The target is an antitoxin Xre/MbcA/ParS-like toxin-binding domain-containing protein from Marinobacter.

Target sequence: MSQAKRWVTGVTDVNEEEVVAELREQVYREVVALWEGDKANADRWLSSPIRALGDRTPISMMETKPELQKIRSLIDKWQRGAVS

Starting nanobody, numbered sequentially along the chain: DVQLQESGGGSVQAGGSLTLSCTASGLISDFNSIGWYRQAPGKERELIATIFDGGLAIYKDSVQGRFIITRDNTGDNTKSTVTLQMNRLKPEDTAVYYCNTIDLALQRNTWGQGTRVTVSS

Predicted complex (target, then binder):
């Protein structure tokens, strides 16, 4: 059965894409922080194939919650000195 | 408070082009990405393009290569103009188009009122 979806003033109408968009903003901020605020280098990294992500670009993995969580996990490993 | 105003909607024939604008005012600092959503009659609202503060853009597959999102922050980080150039329009692009921004500090989404785009076959 079809179901009408409505945008109604004063009612919380958060859909799944909006939840993912919020997580995406959080992850973007974390990447920029990893590059110490250097947005140009952060954007370049996001656009580059990354070996730890199976040679995918991080930007191609910013569409779903599980993909965003994989990027976050990689950042956490990096920040905890996984390169030591 | 952030305020968003869309403009540029209208009617075109399939294959045509339109340019939408979103004027954002009251933006808070460095991480206010701006997104374009659209909602066709009887469908859920869908995110079709996002532009980050640094200029990097993401597109949904259905518009990749046809739509171009750009951003002009003109040195005043409380105002921004985001443009969605829509090329090679198809009847399935018919929708009301909304711009949106997320303020993580206030845990708030801000939406414009929308601008209608109609693409005739």
């Amino acid at each position: 059965m079809s179901q009408a979806k409505r945008w109604v003033t004063g009612v919380t109408d958060v859909n799944e894409e909006e939840v993912v968009a919020e997580l995406r903003e959080q992850v973007y901020r974390e990447v920029v922080a990893l590059w110490e605020g250097d947005k140009a280098n952060a954007d370049r990294w996001l656009s580059s194939p990354i070996r730890a992500l199976g040679d995918r670009t991080p930007i191609s993995m910013m569409e779903t919650k599980p993909e965003l969580q994989k990027i976050r996990s990689l950042i956490d490993k990096w920040q905890r000195g996984a390169v030591s | 408070d952030v305020q968003l105003q869309e403009s540029g909607g209208g009617s075109v024939q399939a294959g045509g082009s339109l340019t939408l604008s979103c004027t954002a005012s009251g933006l808070i600092s460095d991480f206010n990405s701006i997104g374009w959503y659209r909602q066709a009659p009887g469908k859920e609202r869908e995110l079709i393009a996002t532009i980050f503060d640094g200029g990097l853009a993401i597109y949904k597959d259905s518009v990749q290569g046809r739509f171009i999102i750009t951003r002009d922050n003109t040195g005043d980080n409380t105002k921004s103009t985001v443009t969605l150039q829509m090329n090679r329009l198809k009847p399935e692009d018919t929708a009301v188009y909304y711009c949106n921004t997320i303020d993580l500090a206030l845990q708030r989404n801000t939406w414009g009122q929308g601008t209608r785009v109609t693409v005739s076959s």

All structures and binding outcomes here were computed, and none was measured in an experiment.

The first trial, I102D in CDR3, was flagged as probably binding far more weakly than its parent, the starting design. The binder's I102 had packed against target A21 and E22, and the variant had no reliable pose. Aspartate likely both removed a nonpolar contact and put negative charge beside an acidic stretch of helix.

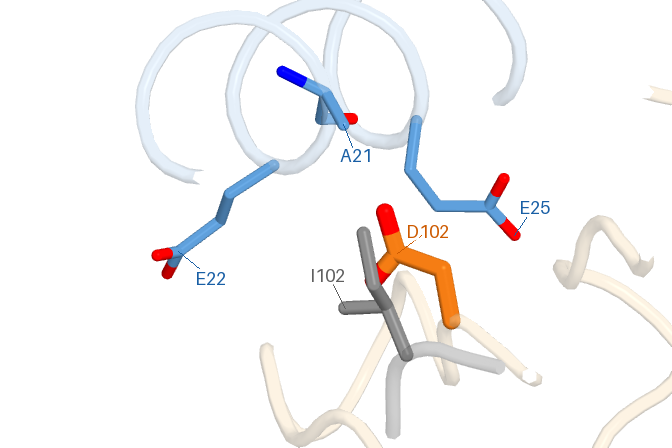
I102D overlaid on the parent's pose near target A21, E22 and E25, with the old side chain gray, the new one orange and target residues blue. Throughout, dashed lines are the polar contacts of just the one model drawn; the text follows the consensus of the predictions, so the two can differ.

After F31L, L56V and Q107E in trial 2, the binder was expected to lose much of the parent's affinity. Its F31 in CDR1 had rested on target R29 and V32, and its L56 in CDR2 on target D43, L46 and I59, while Q107 in CDR3 had no consistent contact. No convincing complex emerged. Shrinking two packing residues may have left gaps, but the three effects could not be separated.

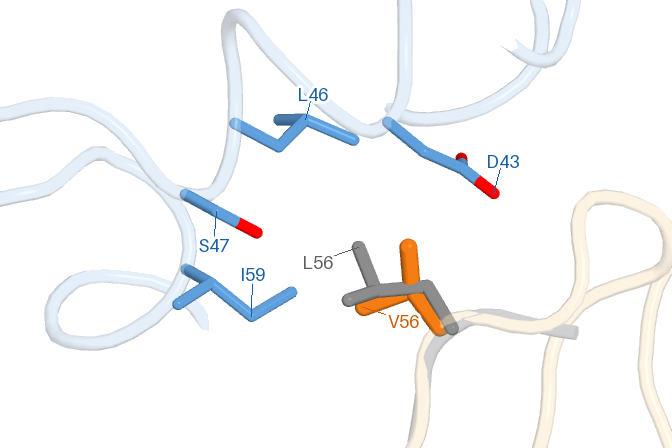
L56V overlaid on the parent's pose beside target D43, L46, S47 and I59.

Applied together in trial 3, F52R, G54L and L104M were predicted to be very detrimental. In the parent's CDR2, F52 lay against target R24 and Y28, and G54 grazed target Y28, K39 and D43. Its CDR3 residue L104 covered target E22, E25, Q26 and R29. The variant could not be placed with confidence, perhaps because arginine faced another positive charge or leucine crowded the glycine's site.

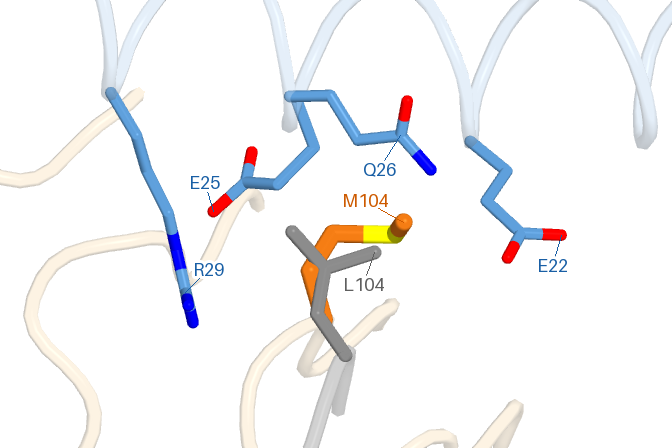
L104M overlaid on the parent's pose among target E22, E25, Q26 and R29.

Trial 4 combined T50S, G55Y and I58V, all in CDR2, and probably bound far more loosely than the parent. The binder's T50 and G55 had only brushed target R24 and D43, respectively, while I58 packed against target I59 and M62. With no dependable pose, both a clash from tyrosine and thinner packing from valine remained possible causes.

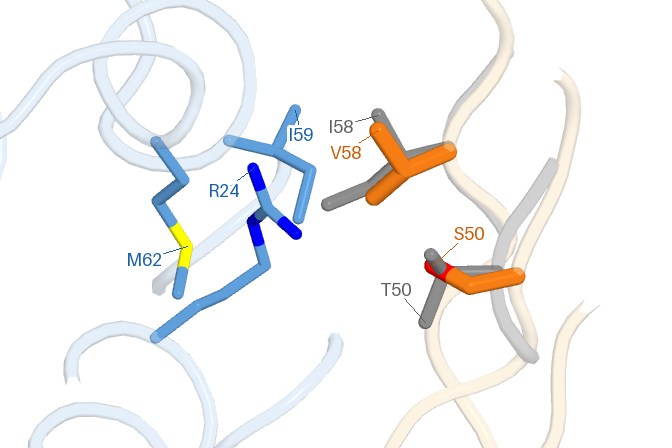
I58V and T50S overlaid on the parent's pose near target R24, I59 and M62.

After D53Y, I58E and I102W in trial 5, the computed affinity fell far below the parent's. The replacements removed a CDR2 salt bridge to target K39, put a charge against the nonpolar target I59 and M62, and brought a large ring to target A21 and E22. Any of these might explain why the variant found no clear placement.

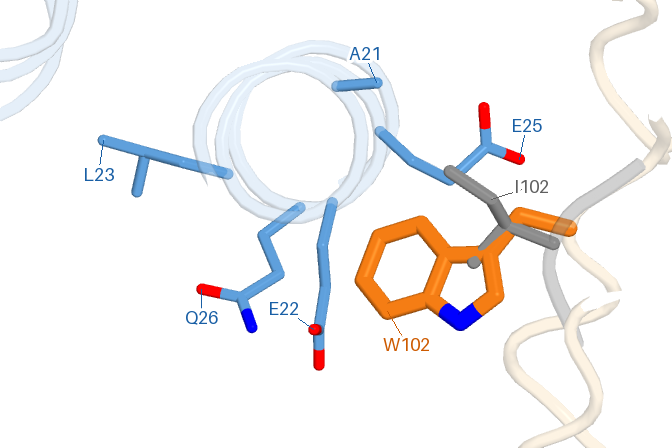
I102W overlaid on the parent's pose against target A21, E22, E25 and Q26.

In trial 6, D30E, F52L and L56R were predicted to harm binding severely. The binder's D30 in CDR1 had only just reached target K39, so the larger changes were probably the loss of the ring beside target R24 and Y28 and the arrival of a charge beside target L46 and I59. The modelled complex was too uncertain to tell.

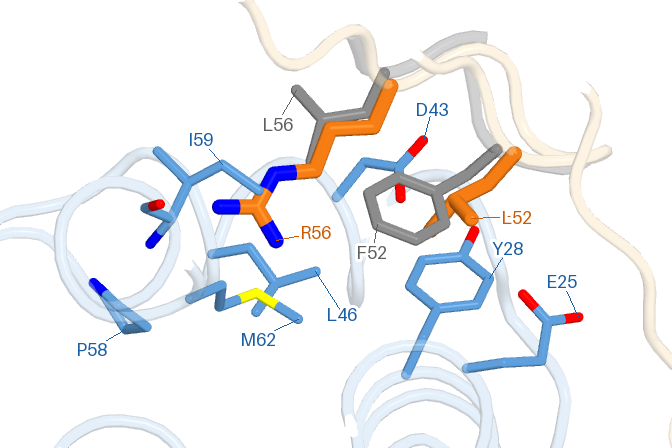
L56R and F52L overlaid on the parent's pose near target Y28, D43, L46 and I59.

G54R, alone in trial 7, was flagged as probably far weaker than the parent. The binder's glycine had sat at the edge of target Y28, K39 and D43, and the arginine variant had no trustworthy pose. Its light contact may have reflected a tight space, or a loop shape that only glycine adopts easily.

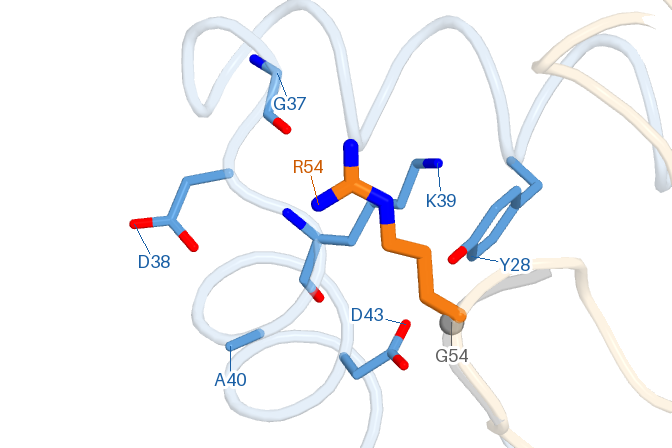
G54R overlaid on the parent's pose near target Y28, K39 and D43.

After D53V in trial 8, the binder showed a predicted gain in affinity, and the variant became the parent. The salt bridge to target K39 gave way to packing against target Y28 and K39. Elsewhere, binder L47 gained contact with target A21, and binder T50 a hydrogen bond to target R24. Exposed salt bridges often contribute little because water competes for both charges, so covering the tyrosine ring and the lysine's hydrocarbon stem was plausibly worth more.

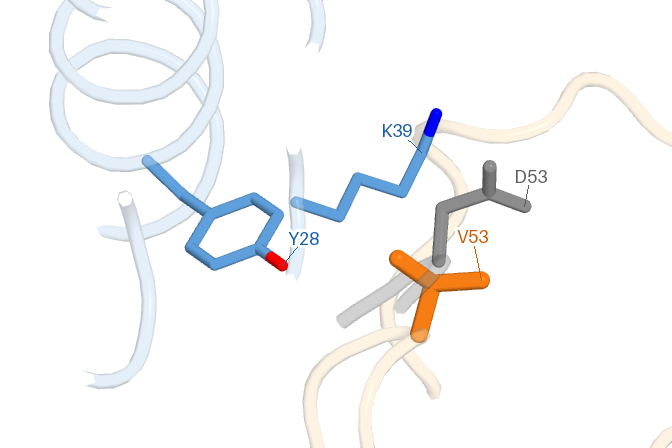
D53V beside target Y28 and K39.

Applied to this new parent in trial 9, G54K was predicted to be highly detrimental. The binder's glycine had lightly touched target Y28 and D43, and lysine left no credible pose. Two separate single replacements now suggested that this position lacked room for a long, positive side chain, despite the acid nearby.

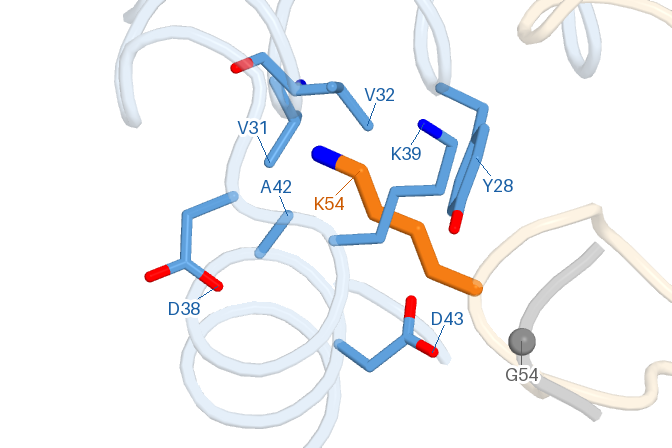
G54K overlaid on the parent's pose near target Y28, K39 and D43.

Trial 10, with F31E, T50D and I58H, probably bound far less tightly than the parent. The binder gave up its ring against target R29 and V32, the threonine hydrogen-bonded to target R24, and the isoleucine against target R24, I59 and M62. No reliable complex resulted. Offering acids to the two arginines apparently did not compensate for the combined losses.

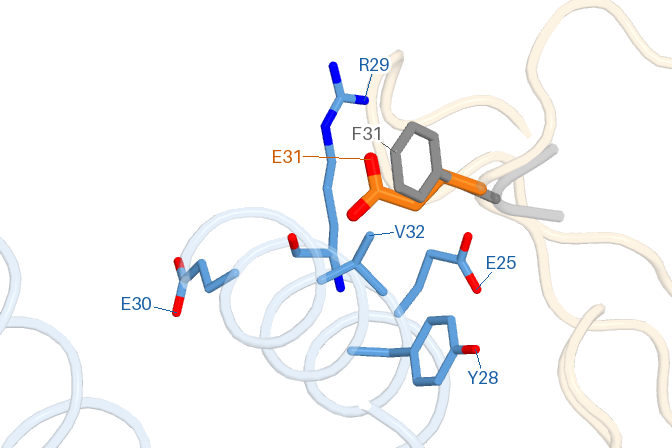
F31E overlaid on the parent's pose near target Y28, R29 and V32.

After A57V in trial 11, the computed affinity was about level with that of the parent, which was retained. This CDR2 alanine had skimmed target I59, and valine made no lasting contact. Binder G54 and L56 gained backbone hydrogen bonds to target Y28 and D43, respectively. Meanwhile, the binder lost the parent's salt bridge from D30 to target K39 and some packing on target V32 and A21, so the changes may have cancelled.

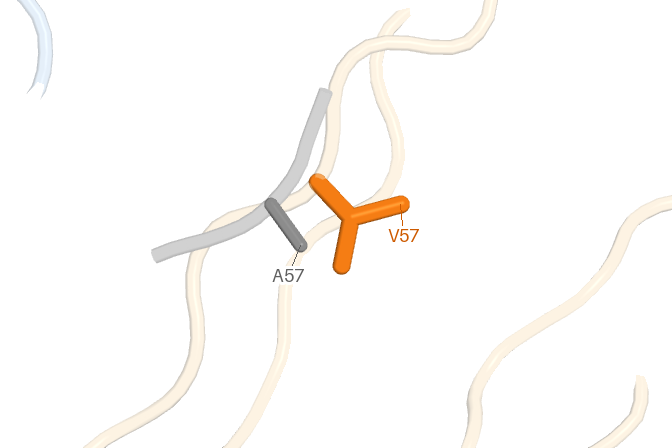
A57V, with no target residue close enough to be drawn.

In trial 12, D30N, I102V and N109S were predicted to be detrimental to binding. The binder's neutral N30 lost the salt bridge to target K39, V102 still packed on target A21 and E22, and S109 in CDR3 met target E18, where asparagine had grazed target A4 and K5. The pose also shifted. Framework residues gained salt bridges to target E17 and E63 but lost a backbone hydrogen bond to E17, and binder F31 left target V32. With so much movement, no single cause stood out.

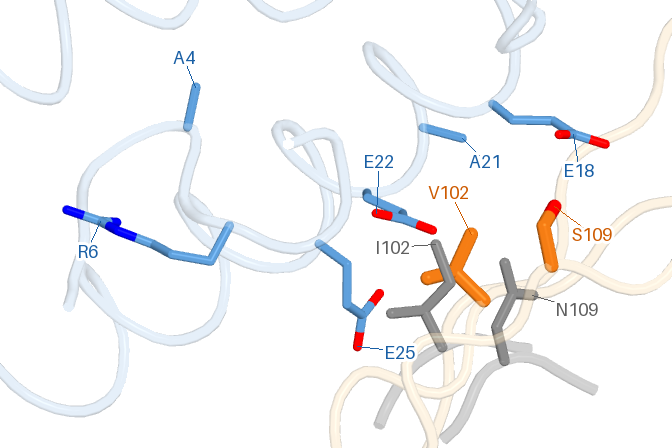
I102V and N109S near target E18, A21, E22 and E25.

Trial 13 brought I28V, D30E and N32W into CDR1 and was flagged as probably tighter than the parent, so all three were carried forward. Binder position 28 still made no regular contact, and E30 kept the salt bridge to target K39. Where N32 had barely reached target E25, W32 spread across target E25, Y28, R29, V32 and K39. Binder F31 lost its packing, and S33 its backbone hydrogen bond to target E25. The broad indole ring seemed to take over and extend F31's role, although it was never tested alone.

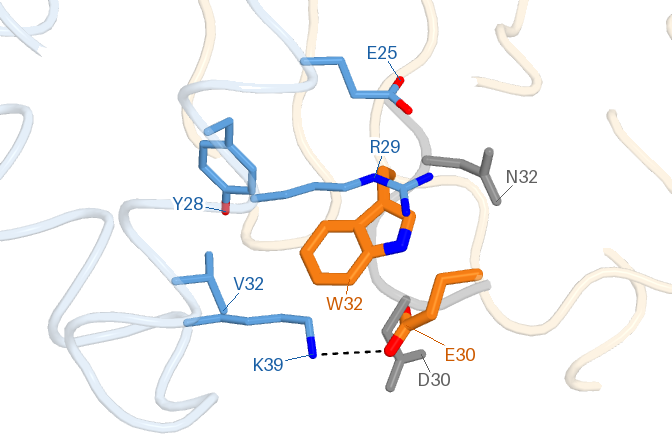
N32W and D30E beside target E25, Y28, R29, V32 and K39.

After L56I, Q107R and T110Q in trial 14, the predicted affinity rose above the parent's, and this variant took its place. The binder's I56 kept the packing on target D43, L46 and I59 and added a backbone hydrogen bond to D43. In CDR3, R107 formed a new salt bridge and packing with target E22, while position 110 stayed out of steady contact. Binder S33, G54 and G55 gained backbone hydrogen bonds to target E25, Y28 and D43, respectively, though W32 lost touch with target K39. A better-seated CDR2 and the complementary charge could both have helped.

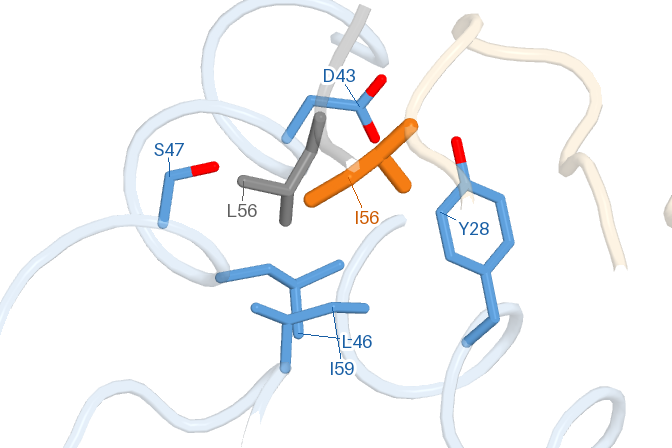
L56I among target Y28, D43, L46, S47 and I59.

Applied in trial 15, T50S, I56V and R107S were predicted to weaken binding greatly. They trimmed the binder side chains facing target R24 and target D43, L46 and I59, and removed the charge paired with target E22. The variant had no well-defined pose. Serine at 50 and valine at 56 had each appeared in an earlier large predicted loss, but neither was ever isolated.

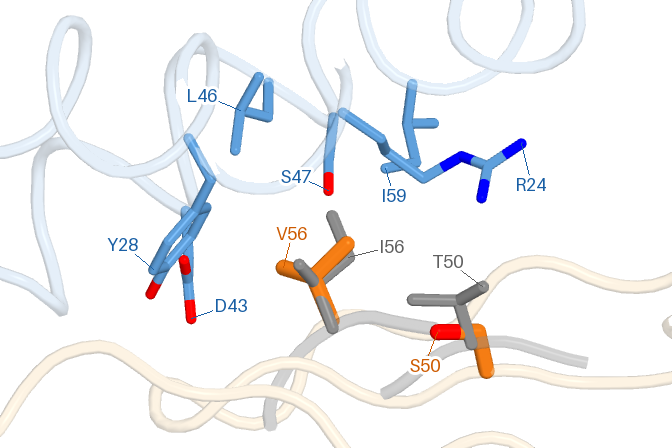
I56V and T50S overlaid on the parent's pose near target R24, D43, L46 and I59.

E30H, in trial 16, was flagged as probably looser than the parent. The binder's glutamate had paired with target K39, whereas histidine made no stable contact, and a hydrogen bond from binder N109 to target E18 also disappeared. Together with the earlier asparagine variant, this suggested that position 30 benefited from a negative charge.

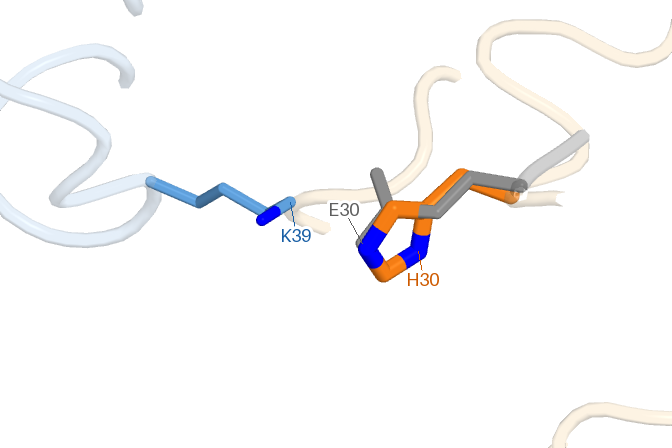
E30H near target K39.

The best design was therefore the one from trial 14, carrying I28V, D30E, N32W, D53V, L56I, Q107R and T110Q. It had a confidently modelled interface and was predicted to bind far better than the starting nanobody.

Final sequence: DVQLQESGGGSVQAGGSLTLSCTASGLVSEFWSIGWYRQAPGKERELIATIFVGGIAIYKDSVQGRFIITRDNTGDNTKSTVTLQMNRLKPEDTAVYYCNTIDLALRRNQWGQGTRVTVSS

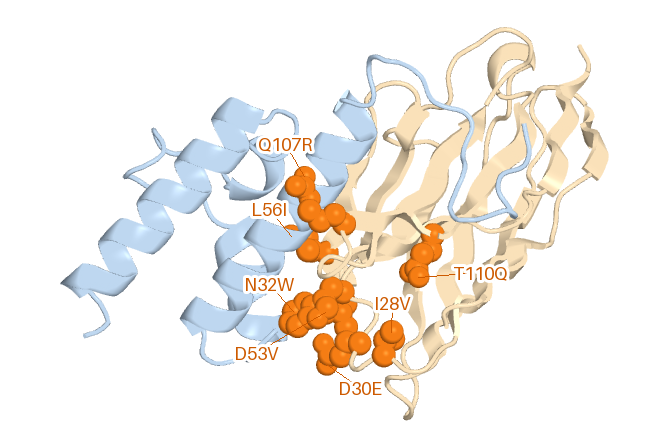
The final complex, with the target pale blue, the binder pale orange and the side chains that differ from the start as orange spheres.

For this target, the predictions favored broad nonpolar packing along its helices, supported by a few matched charges. In CDR1, that meant an acid at binder position 30 for target K39, a large aromatic at 32 across target E25, Y28, R29 and V32, and S33 hydrogen-bonded to target E25. In CDR2, it meant F52 and a small hydrophobic residue at 53 around target Y28, glycines at 54 and 55, and isoleucines at 56 and 58 over target L46, I59 and M62.

The favored CDR3 laid I102 and L104 along the target helix from A21 to R29, with R107 paired to target E22. The framework's Y37, L47, K60 and W111 met target E17 and E18, though none was varied. The clearest things to avoid were an acid at binder position 102, a long basic side chain at 54 and loss of the acid at 30. Shrinking or charging the packing residues at 52, 56 and 58 also looked unfavorable, but that evidence came only from combined replacements.